Side-chain replacements in a nanobody against a Lancefieldella phage protein

The target was a phage protein from Lancefieldella, possibly a single domain of it: MADFTFEVDGTTYELLYAEKRVEMAETAMGNKSIISVFTAQPTLRETKTIFAYGIRESGQSAWVNPTQAIELAGKYLQEHGYAQMIEAVSDSLMKDCGFLFR

The starting nanobody, numbered sequentially along its chain, was: QVQLVESGGGLVQAGGSLRLSCAASRRSSIFYAMAWFRQAPGKEREFVAKINPDGSSTTYGDSVKGRFTISRDNAEYLVYLQMDSLKPEDTAVYYCAAELSFRDDDGTYRTYYWGQGTQVTVSS

A model of the two together, with the target as the first chain:
Amino acid sequence: MADFTFEVDGTTYELLYAEKRVEMAETAMGNKSIISVFTAQPTLRETKTIFAYGIRESGQSAWVNPTQAIELAGKYLQEHGYAQMIEAVSDSLMKDCGFLFR
Amino acid sequence: QVQLVESGGGLVQAGGSLRLSCAASRRSSIFYAMAWFRQAPGKEREFVAKINPDGSSTTYGDSVKGRFTISRDNAEYLVYLQMDSLKPEDTAVYYCAAELSFRDDDGTYRTYYWGQGTQVTVSS
């Protein structure tokens, strides 16, 4: 499957989840597991947080810092809508870290 | 986009049983609540059953409660509907659905991705 990418202000970003990024997202949500968040119907904040912790600029090895990542997630949401955001998160998590959610 | 394929429908006599299966095309389906709906000729689509992503909670329509059981196998990306004590009024096309939902300050928003449906016919 092709990697998920999006553009903000001419810069291309991708979603990539390493195990540590998932753990950081869970901590940022008050130590909630991602599956429990989806089971309880996520809030907008929770969805943006999960999205943000997967953001990496295409061609870079480091993930975008949390403050910038949340802003990028907000811009993505504003341009593409919630349905696309949830699908992107869900597909990318299973592509990268499916073993964590069995 | 999650694609859903139902199977297991057919003809059965009243009082009999059937088990419907729904296969999801994507592993991300484990993050969705999954549901069954049905539609009899000339009627609106009716909610049958829903199961949350981790399987810990199920909900049933009043007309099927006690007779139908929804379950899921997240390792195989499958959802089942066990239908027991079938009645002629259960005759319908049964649809598997994946629920996309979220909450914001104004409320809860839901949309569904639908399968093609499978026919269940219960004869007297």

All structures and changes in binding described here were computed, not measured.

The first mutant combined E99->D and D104->N in CDR3, and came out ahead of the starting design in the prediction. Position 99 had no lasting target contact before or after. At 104, the neutral amide settled against the target's L44, a greasy neighbor that may suit it better than an acid. The nanobody also gained contacts from V2 and Y113 to target E87, and from Y32 to target S90. Neither replacement could be credited alone, and both were kept in the parent, the best design so far.

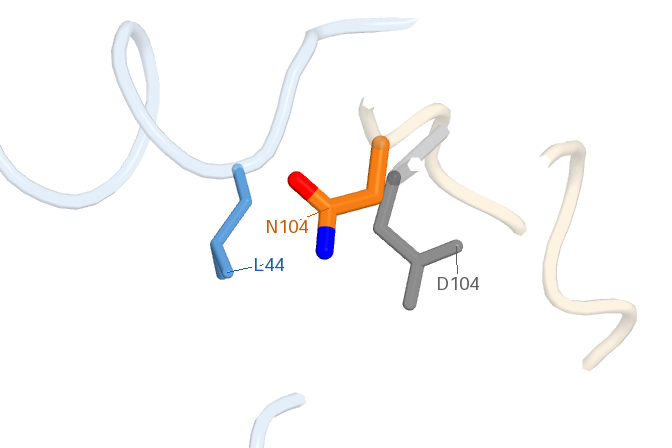
D104->N beside target L44, with the old side chain in gray, the new one in orange and target residues in blue. Throughout, dashed lines are the polar contacts of just the one model drawn; the text goes by what most predictions agree on, which may be fewer bonds.

With S101->M in CDR3 and Y113->D at the loop's end, the nanobody was far less likely to bind, by the model, and could not be placed reliably. S101 had only grazed the target's Q41 and P42, while Y113 had rested on and hydrogen-bonded to target E87. An aspartate there might be repelled by that glutamate, though the bulkier methionine could also have been responsible.

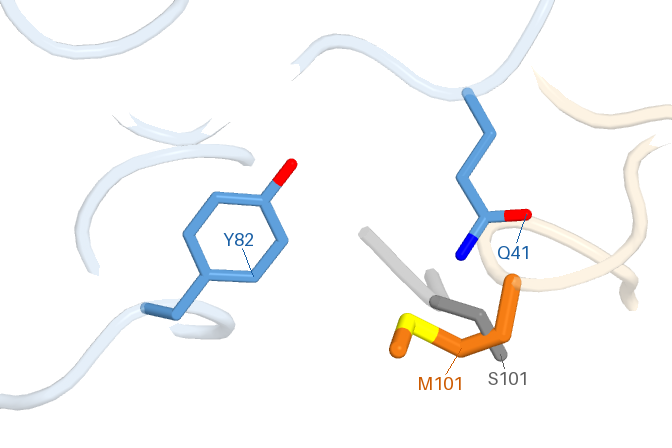
S101->M with target Q41 and Y82.

Y32->D in CDR1, paired with P53->W in CDR2, fell far behind in the prediction. The tyrosine had lain against target S90 and hydrogen-bonded to it, and the proline had touched target T39. No dependable complex emerged, so the lost aromatic ring and the added bulk both remained suspects.

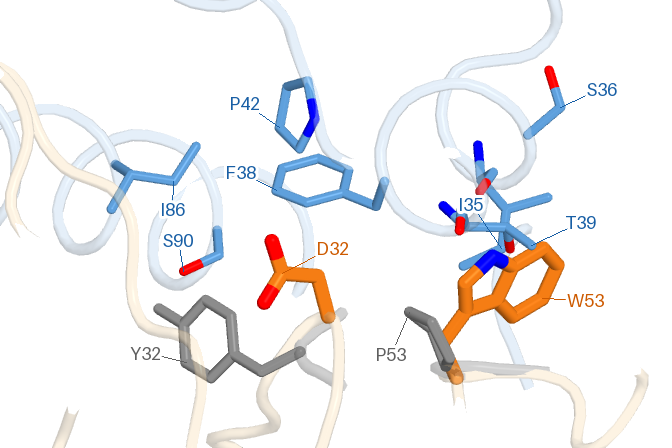
P53->W and Y32->D laid onto the parent's pose, near target F38, T39 and S90.

The mutant carrying F31->I in CDR1 and S56->G in CDR2 was less likely to bind, by the model. F31 had covered a largely hydrophobic patch of target F38, S90, L93, M94 and F101. The smaller isoleucine no longer reached L93 or M94. Position 56 stayed clear of the target, making poorer coverage of the patch the likelier cause.

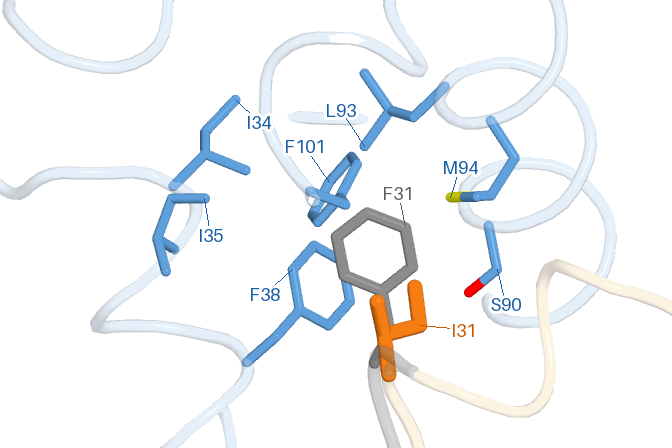
F31->I among target F38, S90, L93, M94 and F101.

D54->E, alone in CDR2, put the design far behind in the prediction. The aspartate had just brushed target T39, whereas the longer glutamate leaned on it and formed a hydrogen bond. These apparently improved contacts did not explain the result.

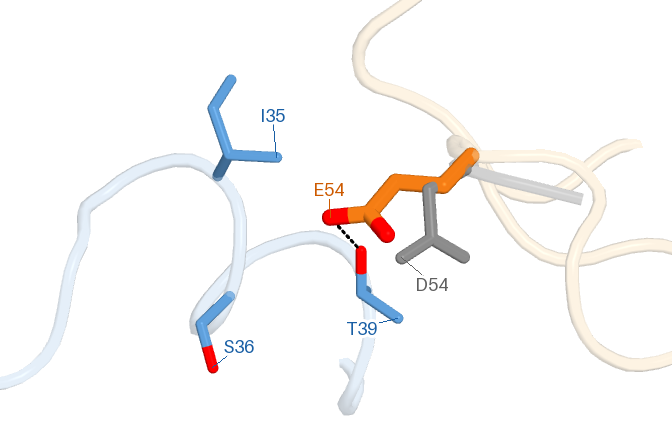
D54->E near target I35, S36 and T39.

Combining F31->E with L100->I in CDR3 made binding much less likely, by the model, and left the placement uncertain. L100 had sat against A83 and I86 on a target helix, and isoleucine preserved its hydrophobic character. Glutamate, however, brought a charge to the patch around target F38 and M94, where burying it would probably be costly.

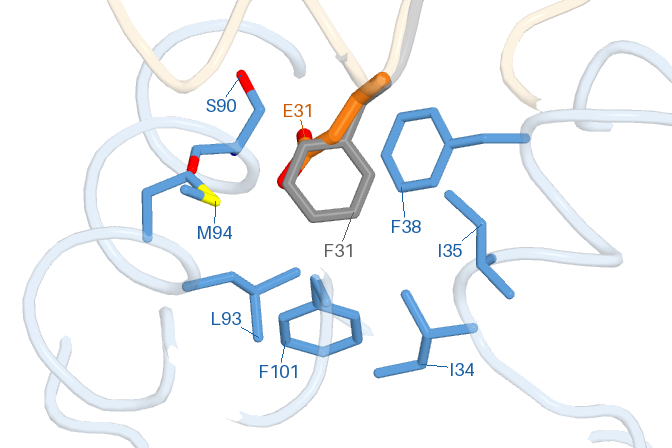
F31->E laid onto the parent's pose, among target F38, L93, M94 and F101.

S28->T and I30->K, both in CDR1, came out far behind in the prediction. Threonine kept the serine's contacts with target S90 and D91, including the hydrogen bond to D91, and also reached M94. Lysine gave up the isoleucine's packing against target M94 and F101 for a hydrogen bond to the F101 backbone. That may have been a poor trade on an oily surface, but its effect was not isolated.

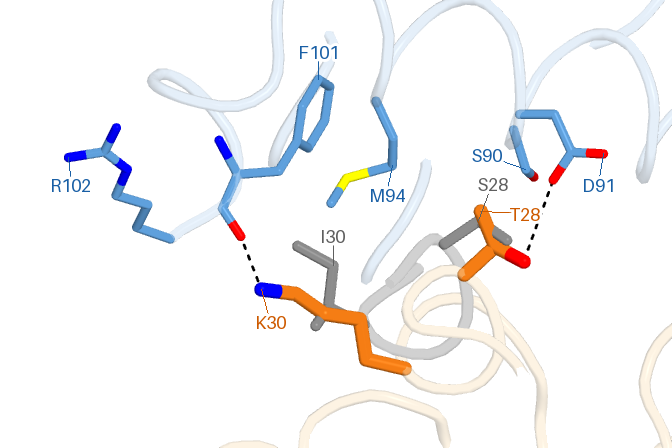
S28->T and I30->K beside target S90, D91, M94 and F101.

When S28->T was paired with L100->V, the mutant was again far less likely to bind, by the model. T28 touched target S90 and D91 but lacked the hydrogen bond, and the shorter valine retained target I86 but lost A83. The nanobody's Y32 lost its packing and Y113 its contacts, which a new salt bridge from R26 to target E87 apparently did not offset.

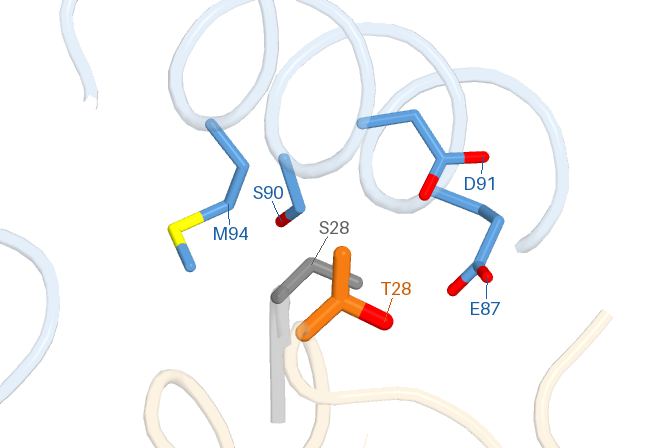
S28->T near target E87, S90, D91 and M94.

Y32->L together with R103->L in CDR3 landed far behind in the prediction, with no trustworthy arrangement on the target. R103 had hydrogen-bonded to the backbone of target A40 and Q41, lain along Q41 and T43, and paired its own backbone with P42 and L44. Leucine side chains could supply neither the arginine's hydrogen bonds nor the one from Y32 to target S90.

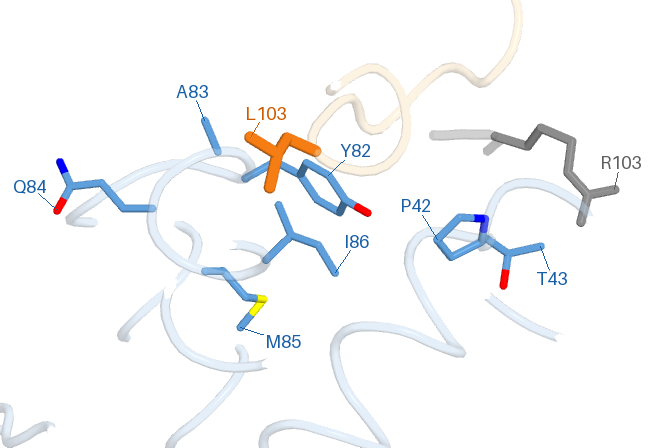
R103->L laid onto the parent's pose, near target P42, T43, Y82 and I86.

The single replacement L100->P left the nanobody much less likely to bind, by the model, and its position unresolved. Proline probably could not reach across target A83 and I86 as leucine had, and its rigid ring may have distorted CDR3.

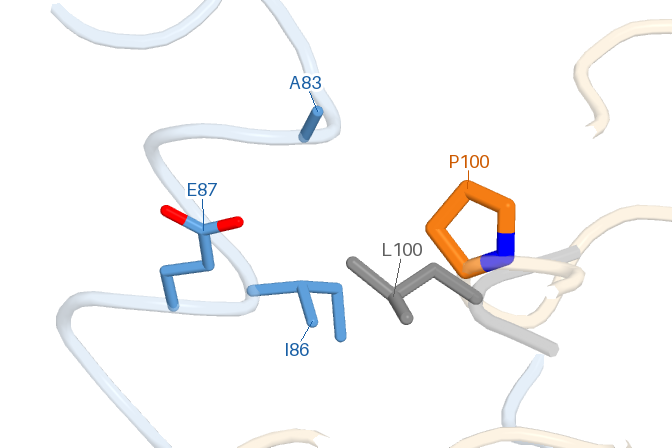
L100->P with target A83, I86 and E87.

L100->I on its own came out about level in the prediction, and the parent was retained. Isoleucine, the same size as leucine, still met target A83 and I86. Nearby, target E87 lost packing from Y113 but gained bonds from the nanobody's Q1 and R26. This tolerance pointed to F31->E as the main trouble in the earlier pair.

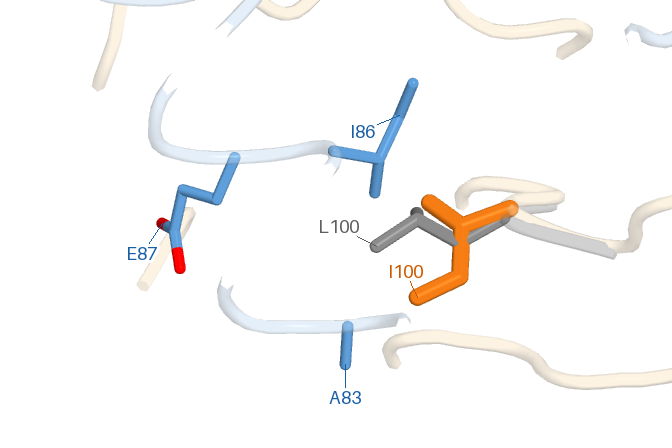
L100->I with target A83, I86 and E87.

By the model, S28->Q made the nanobody less likely to bind. Glutamine touched target S90 and D91 and hydrogen-bonded to D91 just as serine had, so the contacts gave no clear reason. A longer, more flexible side chain may pay more to hold the same bond.

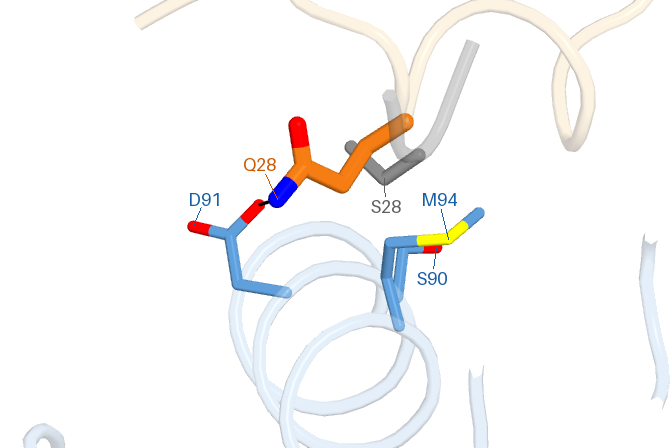
S28->Q beside target S90, D91 and M94.

F102->P and N104->R, both in CDR3, came out ahead in the prediction. Proline kept the phenylalanine's contact with target Y82 and exchanged L44 for T43, which R104 only skimmed. The nanobody's Y109 took over at target L44, the D99 backbone bonded to target Q41, and L100 shifted from target A83 toward E87. Proline may have stiffened the loop in a useful shape, although the two effects were not separated. Both replacements entered the parent.

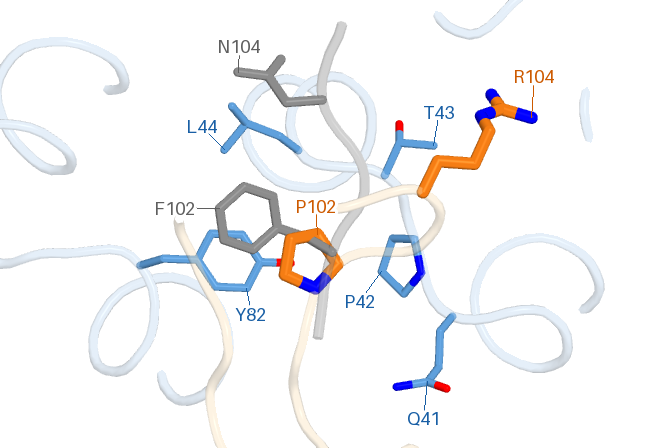
F102->P and N104->R along target Q41, P42, T43, L44 and Y82.

S28->D fell behind this new parent in the prediction. Aspartate still touched target S90 but lost all contact with D91, plausibly because the two acids repelled each other. The nanobody's R27 formed a salt bridge with D91 instead, while D99 lost its bond to target Q41.

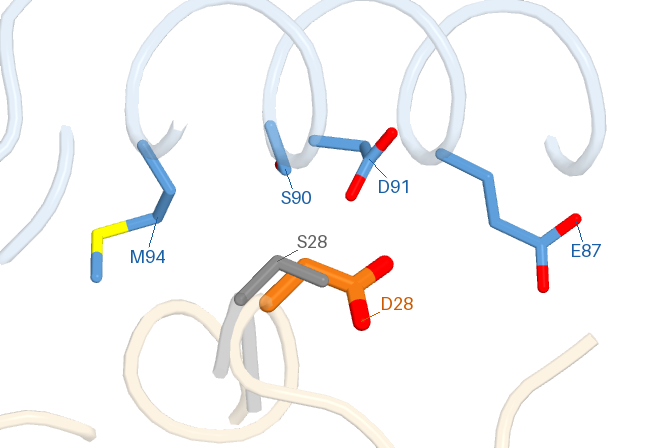
S28->D near target E87, S90, D91 and M94.

A mutant with R27->F in CDR1 and N52->H in CDR2 was far less likely to bind, by the model. The local contacts offered little explanation, since position 27 still lay against target M94 and position 52 still grazed T39. Farther away, CDR3 regained target A83 but lost its contacts from D99 to Q41, L100 to E87 and Y109 to L44.

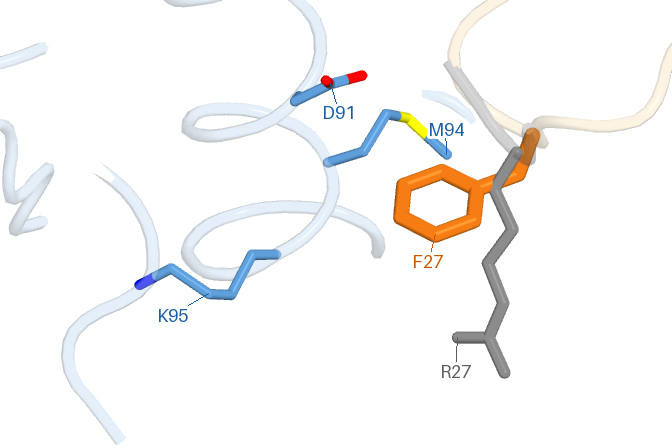
R27->F beside target D91, M94 and K95.

S28->R with L100->A came out behind in the prediction. Arginine formed salt bridges with target E87 and D91, but the nanobody's R26 lost its own bridge to D91, and V2 and Y32 lost contacts too. Alanine only brushed target Q41, Y82 and I86, where leucine had pressed against I86 and E87. The new charge pairs seemingly could not make up for these losses.

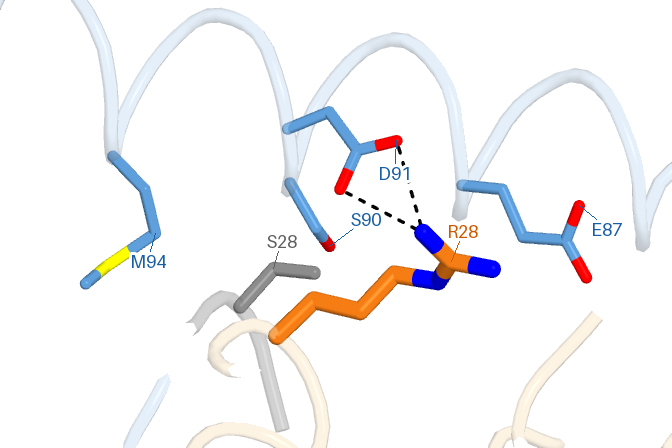
S28->R with target E87, S90, D91 and M94.

The pairing of S28->K and R103->N was much less likely to bind, by the model. Lysine also bridged to target E87 and D91, but left S90, and the nanobody's V2 lost its bond to E87. Asparagine kept the hydrogen bonds to the backbone of target A40, Q41 and P42 and removed a close approach to the like-charged target K32. It gave up packing against target A40 and a salt bridge to E46, however. Either replacement could have caused the drop.

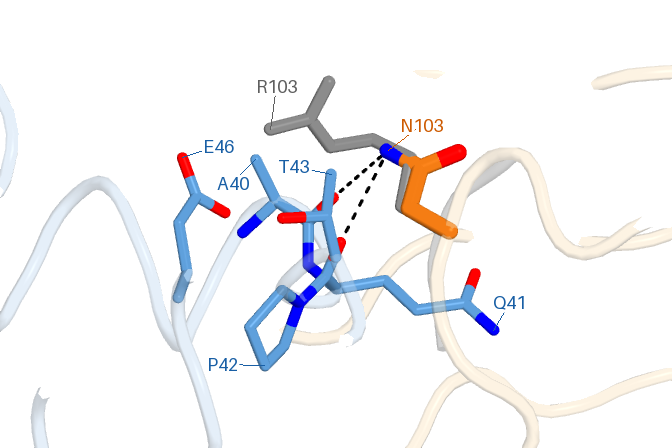
R103->N near target A40, Q41, P42, T43 and E46.

F31->R alone dropped far behind in the prediction. Arginine still touched target F38, M94 and F101 but lost S90 and L93. As with glutamate, a charged group seemed a poor substitute for an aromatic ring on this hydrophobic patch.

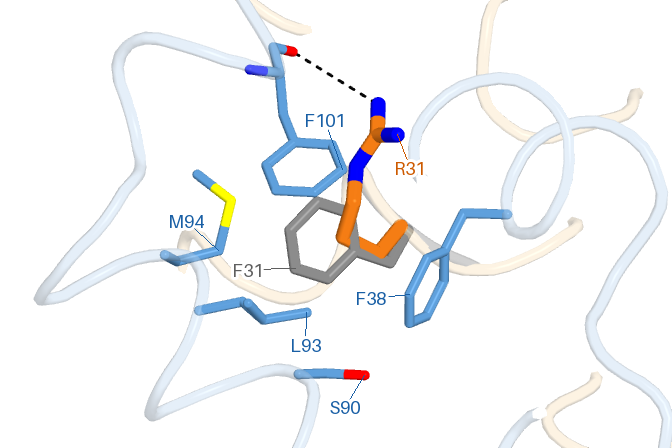
F31->R among target F38, S90, L93, M94 and F101.

Y113->K was more likely to bind, by the model, and was kept. Lysine made no lasting target contact, whereas tyrosine had touched and hydrogen-bonded to target E87. The nanobody's D99 now bonded to target Q41 through its side chain instead of its backbone, L100 regained target A83, and Y109 left target L44 and Y82. The contacts did not clearly explain the gain, though a positive charge near acidic E87 may have helped.

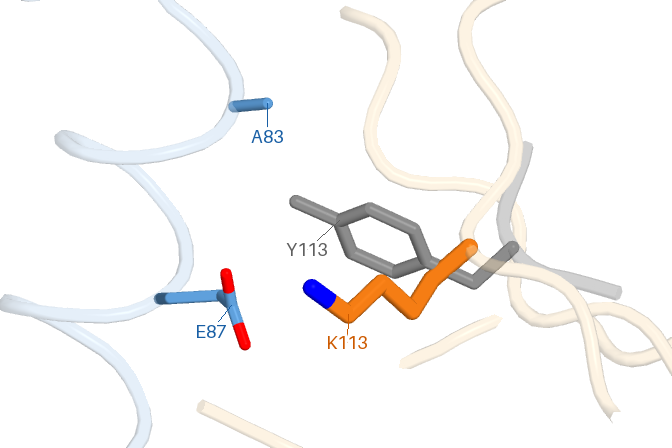
Y113->K near target A83 and E87.

That mutant was the best design overall. It differed from the start by E99->D, F102->P, D104->R and Y113->K, and came out far ahead of it in the prediction, with a confidently modelled interface.

Its sequence was: QVQLVESGGGLVQAGGSLRLSCAASRRSSIFYAMAWFRQAPGKEREFVAKINPDGSSTTYGDSVKGRFTISRDNAEYLVYLQMDSLKPEDTAVYYCAADLSPRRDDGTYRTYKWGQGTQVTVSS

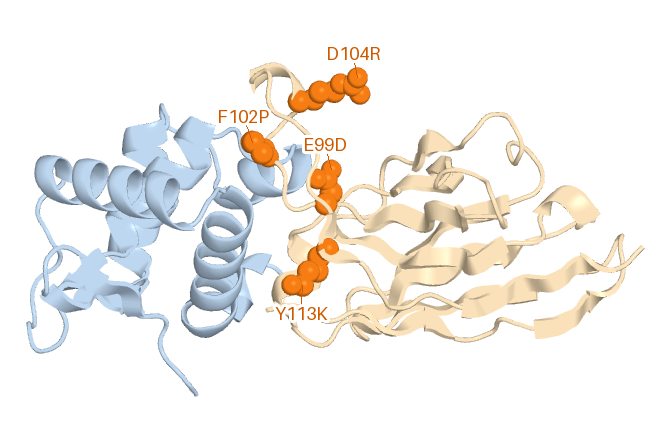
The final complex, with the target in pale blue, the nanobody in pale orange and side chains that differ from the start as orange spheres.

Against this target, the predictions favored a CDR1 with an aromatic F31 covering target F38, L93, M94 and F101, flanked by hydrophobic I30 at M94 and by Y32 at S90. At position 28, a small, neutral serine bonding to target D91 did better than a longer amide or an acid. In CDR3, they favored leucine or isoleucine at 100 against target A83 and I86, and retaining R103 along the target's Q41 to T43 loop, although that arginine was only replaced in pairs. They also preferred D99, P102 and R104, each introduced with a partner, and lysine over tyrosine at 113.

The predictions argued against charge at 31, proline or smaller side chains at 100, and lengthening D54 beside target T39. Extra hydrogen bonds and salt bridges were no guarantee of better predicted binding, especially when they came with a loss of hydrophobic packing.